Interviewer: A greasy methionine sits among charged residues on one of the target's helices. What protein is this, and what is set against it?

The target sequence: MKRLYITTAIAFSVLLLAPSCKSVDQYGVEQQTPFRGSDYESSRRYFRAVGKGQSADERVARSKSDMDARTQLAGMVDVTIKEVADDYLRESAIVDRSEVMTQFQSLSRQVMNTRLADVRKLDEKVYYNSEKQQYTAFTAYEIHKNSMFDMIEDQIELKAEQNEAVVEAMKEILEQARKQSEE

The starting binder: SFRQEVLRYLRDNEPKSAGEAIYALKQFYAQKKAAGELSEEDIDVAAEIYMQLMKIDEQGSDAWKDLISQ

The two are predicted to dock like this:
């Protein structure tokens, strides 16, 4: 009875380790990637991205994945602002569309550059392929959309010397973006 | 060289901080990646510049001006 139980426990432990071997098979193999599914995809309230980086040096692989993920997030913010602005400005003949978009690009750059964006690392995984002697890193990040829009709006207030019609248009665009992220 | 392409792009964006230089680097990387114009060596170069700028930004140093002027 105790001998059979001990043998069964050992065999059970070995079986539990087998899934770890499959995870190792994903090093340098592009068959499957971590951080898939809705928890790692953008949602109504969050922008989310997963970056990937490969290198013989683990620190370099992690830096590449970080750069890749943050690059994707910045692009999502820019696209969202452009889409909302285009919809709003289509109905407004009073303001110069080009000036509004130029100001938004400048403000988005300032917010993303100052690390004021509420960027949260959701997870990070590093794999090693011993045959290729190569690390593969994946980094998952998120930004709360309304926190980002709030930071951009704060920068608008700091530039109050700009054209008041442009400032008002930009504030309305951000309000519409917030409403979309809450719905 | 690809390094010089990156540094020229950063200078052309007239950054006012290490953070603005990092943003310009991300834009350049995104453009090249979308165009399929990044070799493994190019990505290594971009990541090296990125790591240097992130360190400079963390320290609050003006050293990013020297970096992008190379």
């Amino acid at each position: 009875m105790k001998r059979l139980y001990i043998t069964t426990a050992i065999a059970f432990s070995v079986l539990l380790l087998a899934p770890s071997c499959k995870s190792v098979d994903q090093y340098g193999v592009e068959q499957q990637t971590p951080f898939r599914g809705s928890d790692y995809e953008s949602s109504r309230r969050y922008f989310r991205a997963v970056g990937k980086g490969q290198s013989a040096d683990e620190r370099v692989a992690r830096s590449k994945s970080d750069m890749d993920a943050r690059t994707q997030l910045a692009g999502m913010v820019d696209v969202t602002i452009k889409e909302v602005a285009d919809d709003y400005l289509r109905e407004s003949a009073i303001v110069d569309r080009s000036e509004v978009m130029t100001q938004f690009q400048s403000l988005s750059r300032q917010v993303m550059n100052t690390r004021l964006a509420d960027v949260r690392k959701l997870d990070e995984k590093v794999y090693y392929n011993s045959e290729k002697q190569q690390y593969t890193a994946f980094t998952a990040y998120e930004i709360h959309k309304n926190s980002m829009f709030d930071m951009i709006e704060d920068q608008i207030e700091l530039k109050a010397e700009q054209n008041e019609a442009v400032v008002e248009a930009m504030k309305e665009i951000l309000e519409q973006a917030r409403k979309q992220s809450e719905e | 060289s690809f390094r010089q392409e990156v540094l020229r792009y950063l200078r052309d964006n007239e950054p006012k901080s290490a953070g603005e230089a990092i943003y310009a680097l991300k834009q350049f990387y995104a453009q090249k990646k979308a165009a399929g114009e990044l070799s493994e060596e190019d990505i290594d170069v971009a990541a090296e510049i990125y790591m240097q700028l992130m360190k400079i930004d963390e320290q609050g140093s003006d050293a990013w001006k020297d970096l992008i002027s190379q």

Designer: It is the LPP20 lipoprotein from Flavobacteriia, facing a 70-residue minibinder. All the structures and binding effects here are predictions, with no measurement behind them.

That methionine is the target's Met67, contacted by the binder's Tyr29 on helix 2 and Ala46 and Tyr50 on helix 3. Around it, the binder's Asp44 pairs with the target's Lys64, and the binder's Lys33 with the target's Asp68. Each mutant is compared with the parent, the best design up to that point.

Interviewer: What happens with Asp44Ser and Tyr50Phe?

Designer: The pair is predicted to diminish binding sharply, and the mutant cannot be placed reliably on the target. Serine lacks the charge for Asp44's salt bridge, and phenylalanine lacks the hydroxyl through which Tyr50 hydrogen-bonds to the target's Asp66. Either loss could matter.

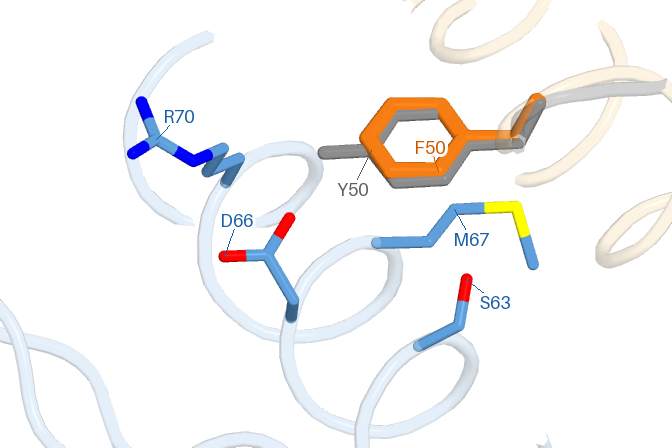
Tyr50Phe, overlaid on the parent's pose, near Ser63, Asp66, Met67 and Arg70, with the old side chain gray, the new one orange and target residues blue. These views use one predicted model apiece and draw its polar contacts as dashes; the discussion ignores those that don't recur across predictions.

Interviewer: And Glu40Ala, on helix 3?

Designer: It comes out far behind in the prediction, with no trustworthy binding position. Glu40 only grazes the target's Gln54 and Lys64, so direct contacts hardly explain this. Its negative charge may help attract the lysine from a distance.

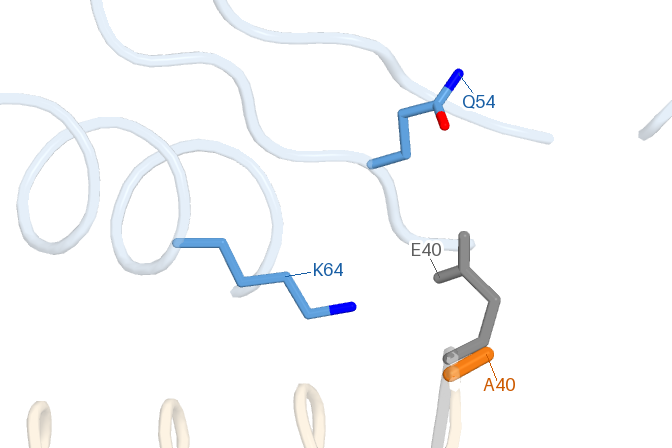
Glu40Ala beside the target's Gln54 and Lys64.

Interviewer: What about Gly19Lys, Ile43Asp and Met51Asn?

Designer: This mutant is much less likely to bind, by the model, and its placement is uncertain. Ile43 rests against the target's Lys64 and Met51 against its Ser63, and both become polar. Gly19, close to the target's Asn113, gains a long charged side chain. Lost packing or crowding could be responsible.

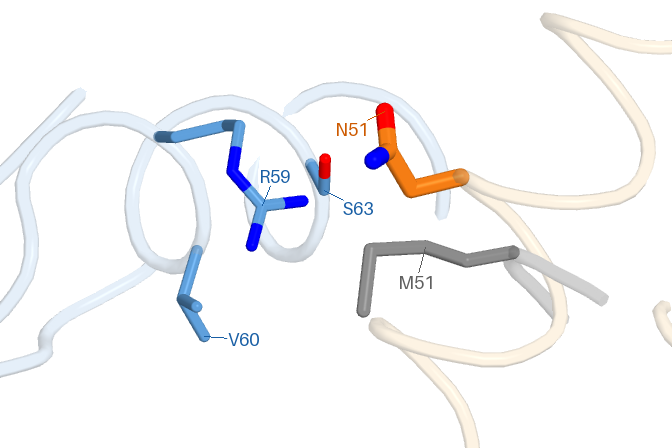
Met51Asn near the target's Arg59, Val60 and Ser63.

Interviewer: How do Gln31Arg, Ala46Leu and Glu58Asp fare?

Designer: Together they are predicted to boost binding greatly, and this mutant becomes the parent. Leu46 meets the target's Met67 as alanine does, but offers more hydrophobic surface. Asp58 forms a salt bridge with the target's Arg115, where Glu58 has no lasting contact. Position 31 stays off the interface. The credit belongs to the set.

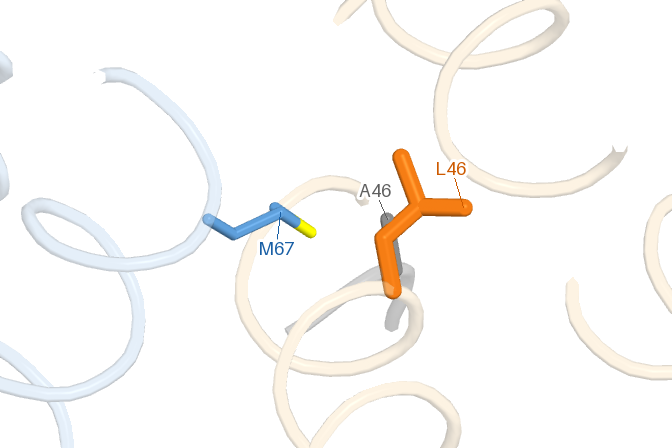
Ala46Leu next to the target's Met67.

Interviewer: And Lys26Leu with Tyr29Trp, both on helix 2?

Designer: They come out far behind in the prediction. Trp29 still lies against the target's Met67, Asp68 and Thr71, but loses tyrosine's hydrogen bond to Asp68. Position 26 shifts from the target's Arg70 and Thr71 to Met67, while the binder's Leu46 loses that methionine. The larger ring may disturb the fit.

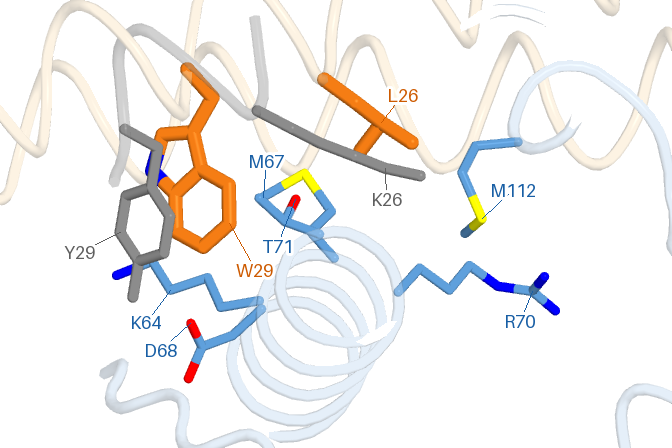
Tyr29Trp and Lys26Leu around the target's Met67, Asp68, Arg70 and Thr71.

Interviewer: What does Asp57His do?

Designer: Predicted binding is essentially unchanged, so the parent stays. Asp57 leans on the target's Arg115, whereas histidine only brushes its Thr114. The aspartate's contact appears dispensable.

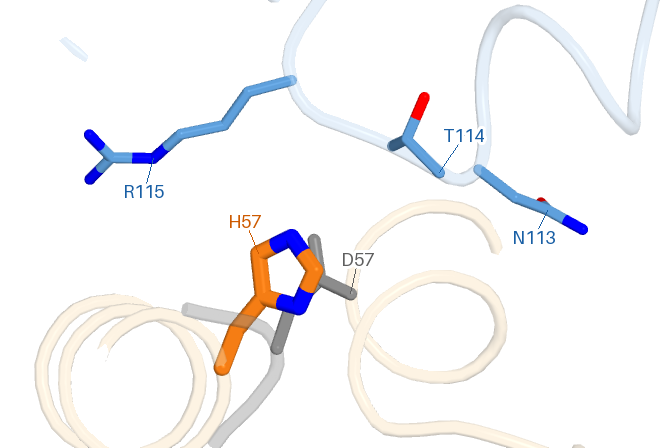
Asp57His near the target's Asn113, Thr114 and Arg115.

Interviewer: And Asp44Met?

Designer: By the model, it is far less likely to bind, and no dependable arrangement emerges. Methionine can neither pair with the charge of the target's Lys64 nor make a good hydrogen bond to it, which plausibly explains the loss.

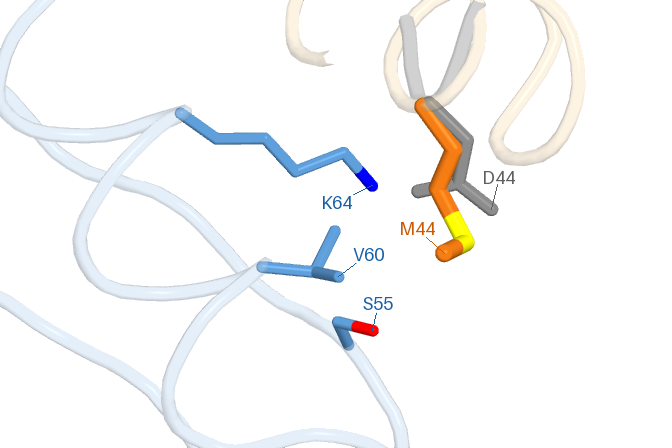
Asp44Met, overlaid on the parent's pose, near the target's Ser55, Val60 and Lys64.

Interviewer: What about Glu40Gln with Asp44Ser?

Designer: The combination is predicted to diminish binding severely, leaving its position on the target unresolved. In this parent, both Glu40 and Asp44 form salt bridges with the target's Lys64. The replacements are polar but neutral, so hydrogen bonding alone seems insufficient there.

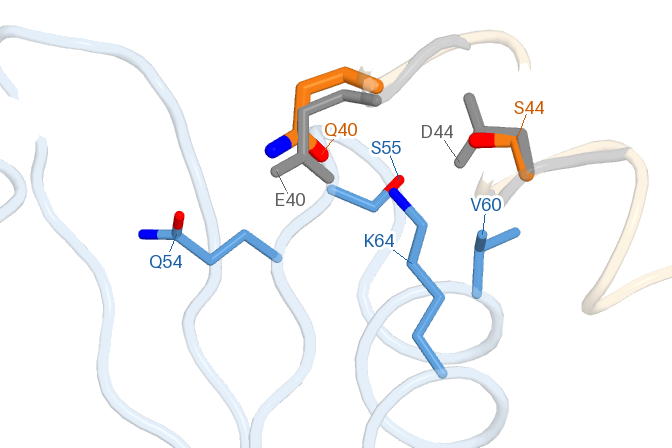
Glu40Gln and Asp44Ser, overlaid on the parent's pose, near the target's Gln54, Val60 and Lys64.

Interviewer: And Ala18Gln with Asp44Leu?

Designer: That mutant also comes out far behind in the prediction and cannot be positioned reliably. Ala18 has no regular target contact, while leucine removes Asp44's salt bridge. The resemblance to Asp44Met points toward the leucine, though Gln18 may contribute.

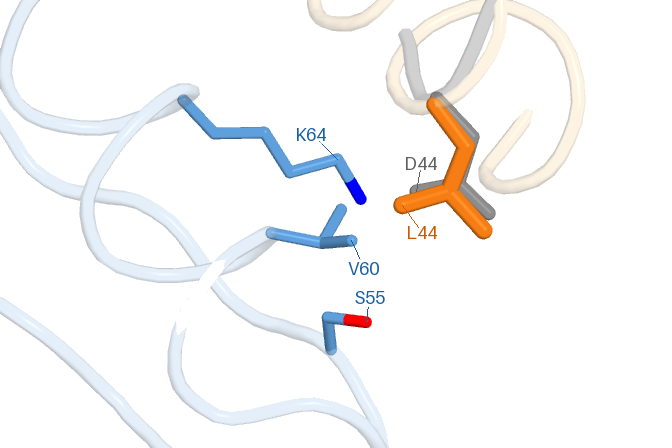
Asp44Leu, overlaid on the parent's pose, near the target's Ser55, Val60 and Lys64.

Interviewer: What does Lys26Leu do alone?

Designer: It comes out level in the prediction and is not kept. Leucine touches the target's Arg70 and Thr71 just as lysine does, so the lysine's carbon chain probably matters more than its charge. This also implicates Trp29, alone or with Leu26, in the earlier double mutant's decline.

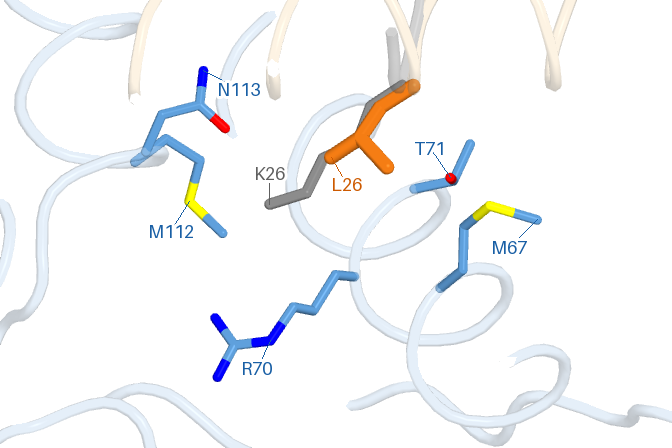
Lys26Leu near the target's Met67, Arg70 and Thr71.

Interviewer: And reversing an earlier change with Asp58Glu?

Designer: The mutant is about as likely to bind, by the model, and Asp58 stays. The salt bridge to the target's Arg115 fades to a glancing contact, while the binder's Tyr23 gains a hydrogen bond to the target's Arg109. That bridge therefore seems unlikely to explain the triple mutant's gain, leaving Leu46 as the more plausible contributor.

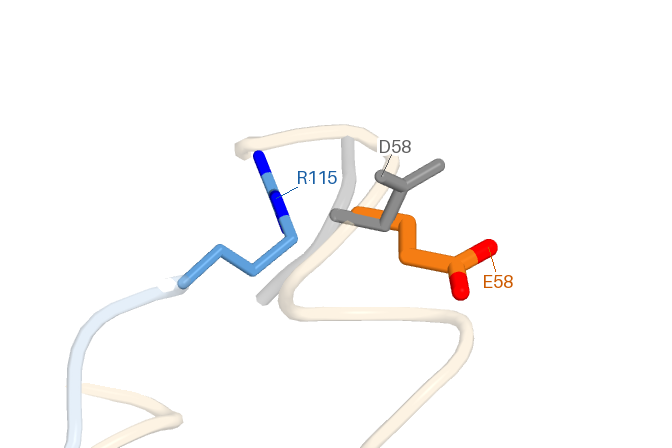
Asp58Glu beside the target's Arg115.

Interviewer: How about Ile43Trp?

Designer: Predicted binding hardly moves, so isoleucine remains. Tryptophan lies against the target's Lys64 too, and small contacts appear elsewhere, including the binder's Leu25 with the target's Met67. There seems to be room for a large ring, but no reward for it.

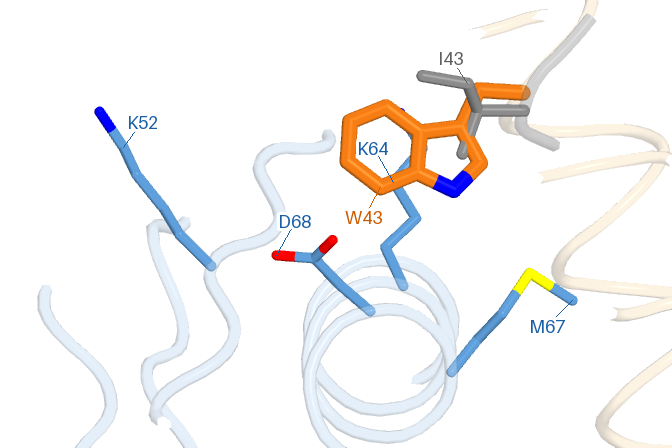
Ile43Trp near the target's Lys52, Lys64, Met67 and Asp68.

Interviewer: And Asp44Glu?

Designer: It ties with the parent in the prediction and is not carried forward. Glutamate preserves the salt bridge to the target's Lys64, touches its Val60 and hydrogen-bonds to its Ser55. Keeping the charge appears to count for more than the extra reach.

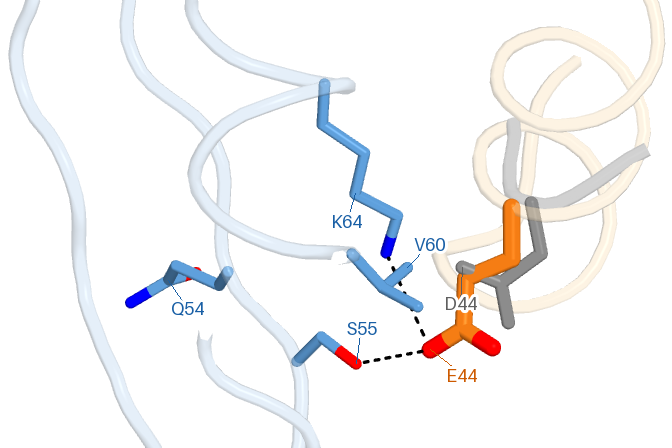
Asp44Glu near the target's Ser55, Val60 and Lys64.

Interviewer: What if Lys26Leu and Asp57His come together?

Designer: They are predicted to boost binding, and this becomes the parent. Leu26 now sits against the target's Met67, Arg70 and Leu116, a more hydrophobic setting. His57 leaves the target's Arg115 to contact its Ala117 and hydrogen-bond to its Asp118. The binder's Tyr23 also trades the target's Arg109 for Met112. Neither mutation helps alone, so they may jointly favor a slightly different seating.

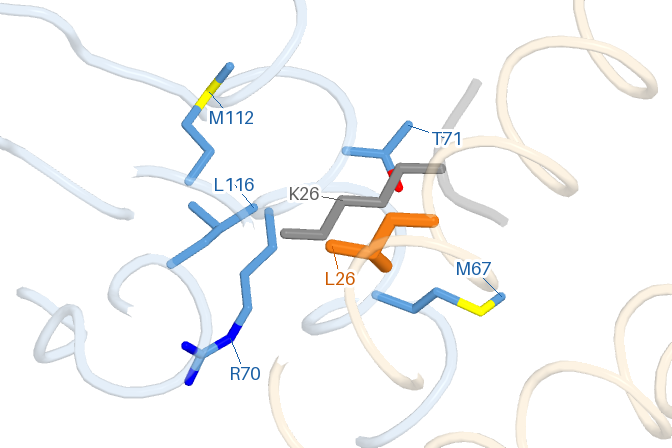
Lys26Leu among the target's Met67, Arg70, Met112 and Leu116.

Interviewer: What about Leu26Met, Asp44Ser and Tyr50Phe?

Designer: The mutant comes out about even in the prediction, and the parent stands. Met26 contacts the target's Arg70 and Thr71, giving up Met67 and Leu116. Ser44 hydrogen-bonds to the target's Lys64 in place of the salt bridge. Phe50 keeps its packing against the target's Asp66 and Met67 but loses tyrosine's hydrogen bonds.

Those last two mutations are very costly in the starting design. Perhaps the interface now has enough support elsewhere, with Glu40 still supplying an acid near Lys64.

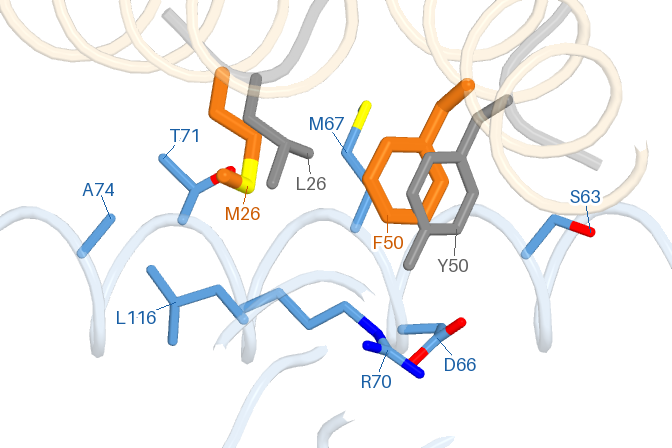
Tyr50Phe and Leu26Met near the target's Asp66, Met67, Arg70, Thr71 and Leu116.

Interviewer: And Glu20Pro, on helix 2?

Designer: This mutant is more likely to bind, by the model, and takes over as parent. Proline keeps the contact with the target's Asn113 but loses Glu20's backbone hydrogen bond to it, so the contacts do not explain the gain. Proline often suits the first turn of a helix and may stiffen this one.

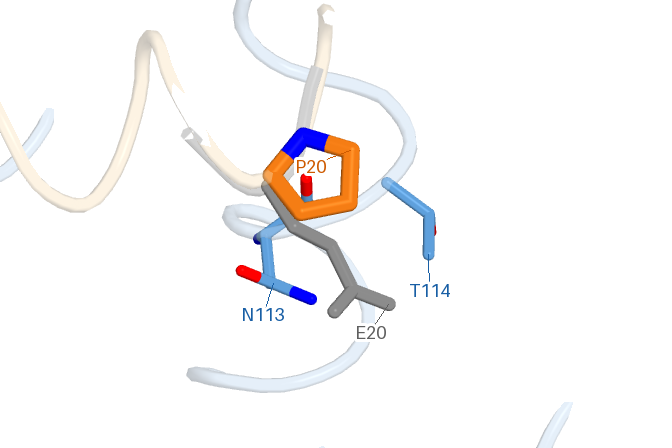
Glu20Pro near the target's Asn113 and Thr114.

Interviewer: What does His57Arg do?

Designer: It is predicted to diminish binding. Arginine still touches the target's Ala117 but loses the hydrogen bond to Asp118, despite their opposite charges. The binder's Ile22 and Leu26 also lose the target's Ala117 and Leu116, respectively. The longer side chain may unsettle this edge.

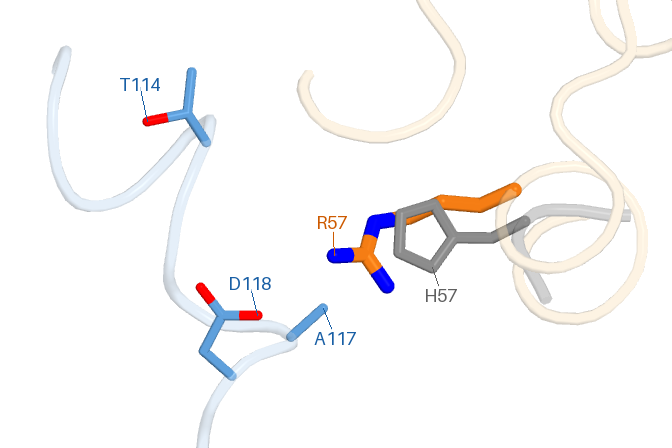
His57Arg near the target's Thr114, Ala117 and Asp118.

Interviewer: And Lys33Ser, Glu40Phe and Asp44His?

Designer: They come out far behind in the prediction. Ser33 no longer reaches the target's Asp68, Phe40 only skims its Lys64, and His44 rests on its Val60. Each original residue forms a salt bridge that disappears, which probably explains the drop, though their shares cannot be separated.

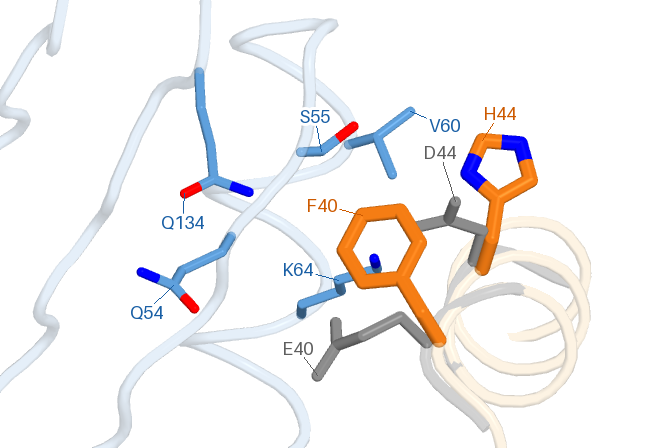
Asp44His and Glu40Phe near the target's Gln54, Val60, Lys64 and Gln134.

Interviewer: Which design is best overall?

Designer: The one carrying Glu20Pro, Lys26Leu, Gln31Arg, Ala46Leu, Asp57His and Glu58Asp. It comes out far ahead of the start in the prediction, with a confidently modelled interface.

Its sequence: SFRQEVLRYLRDNEPKSAGPAIYALLQFYARKKAAGELSEEDIDVLAEIYMQLMKIHDQGSDAWKDLISQ

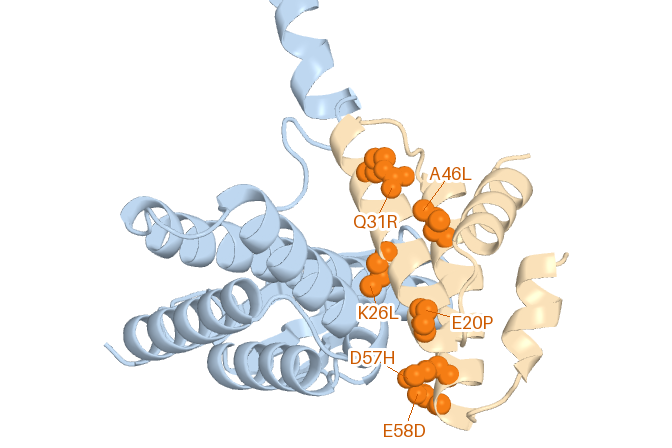
The final complex, with the target pale blue, the binder pale orange and side chains that differ from the start shown as orange spheres.

Interviewer: So what does this target want from a binder?

Designer: The predictions favor a hydrophobic center with charged partners beside it. The binder's Leu26, Tyr29, Leu46 and Tyr50 surround the target's Met67. Tyrosine seems to suit position 29, where it also hydrogen-bonds to the target's Asp68, a residue paired with the binder's Lys33. The target's Lys64 is best served by acids at binder positions 40 and 44, with aspartate or glutamate at 44, and a hydrophobic side chain at 43. Toward the target's Asn113 to Asp118, the model prefers binder Pro20, and His57 combined with Leu26.

It disfavors removing both acids near Lys64, alanine at 40, greasy side chains at 44, arginine at 57 and probably tryptophan at 29. Ser44 and Phe50 are tolerated only in a later design, alongside Met26, so a mutation's predicted effect has to be read together with the rest of the interface.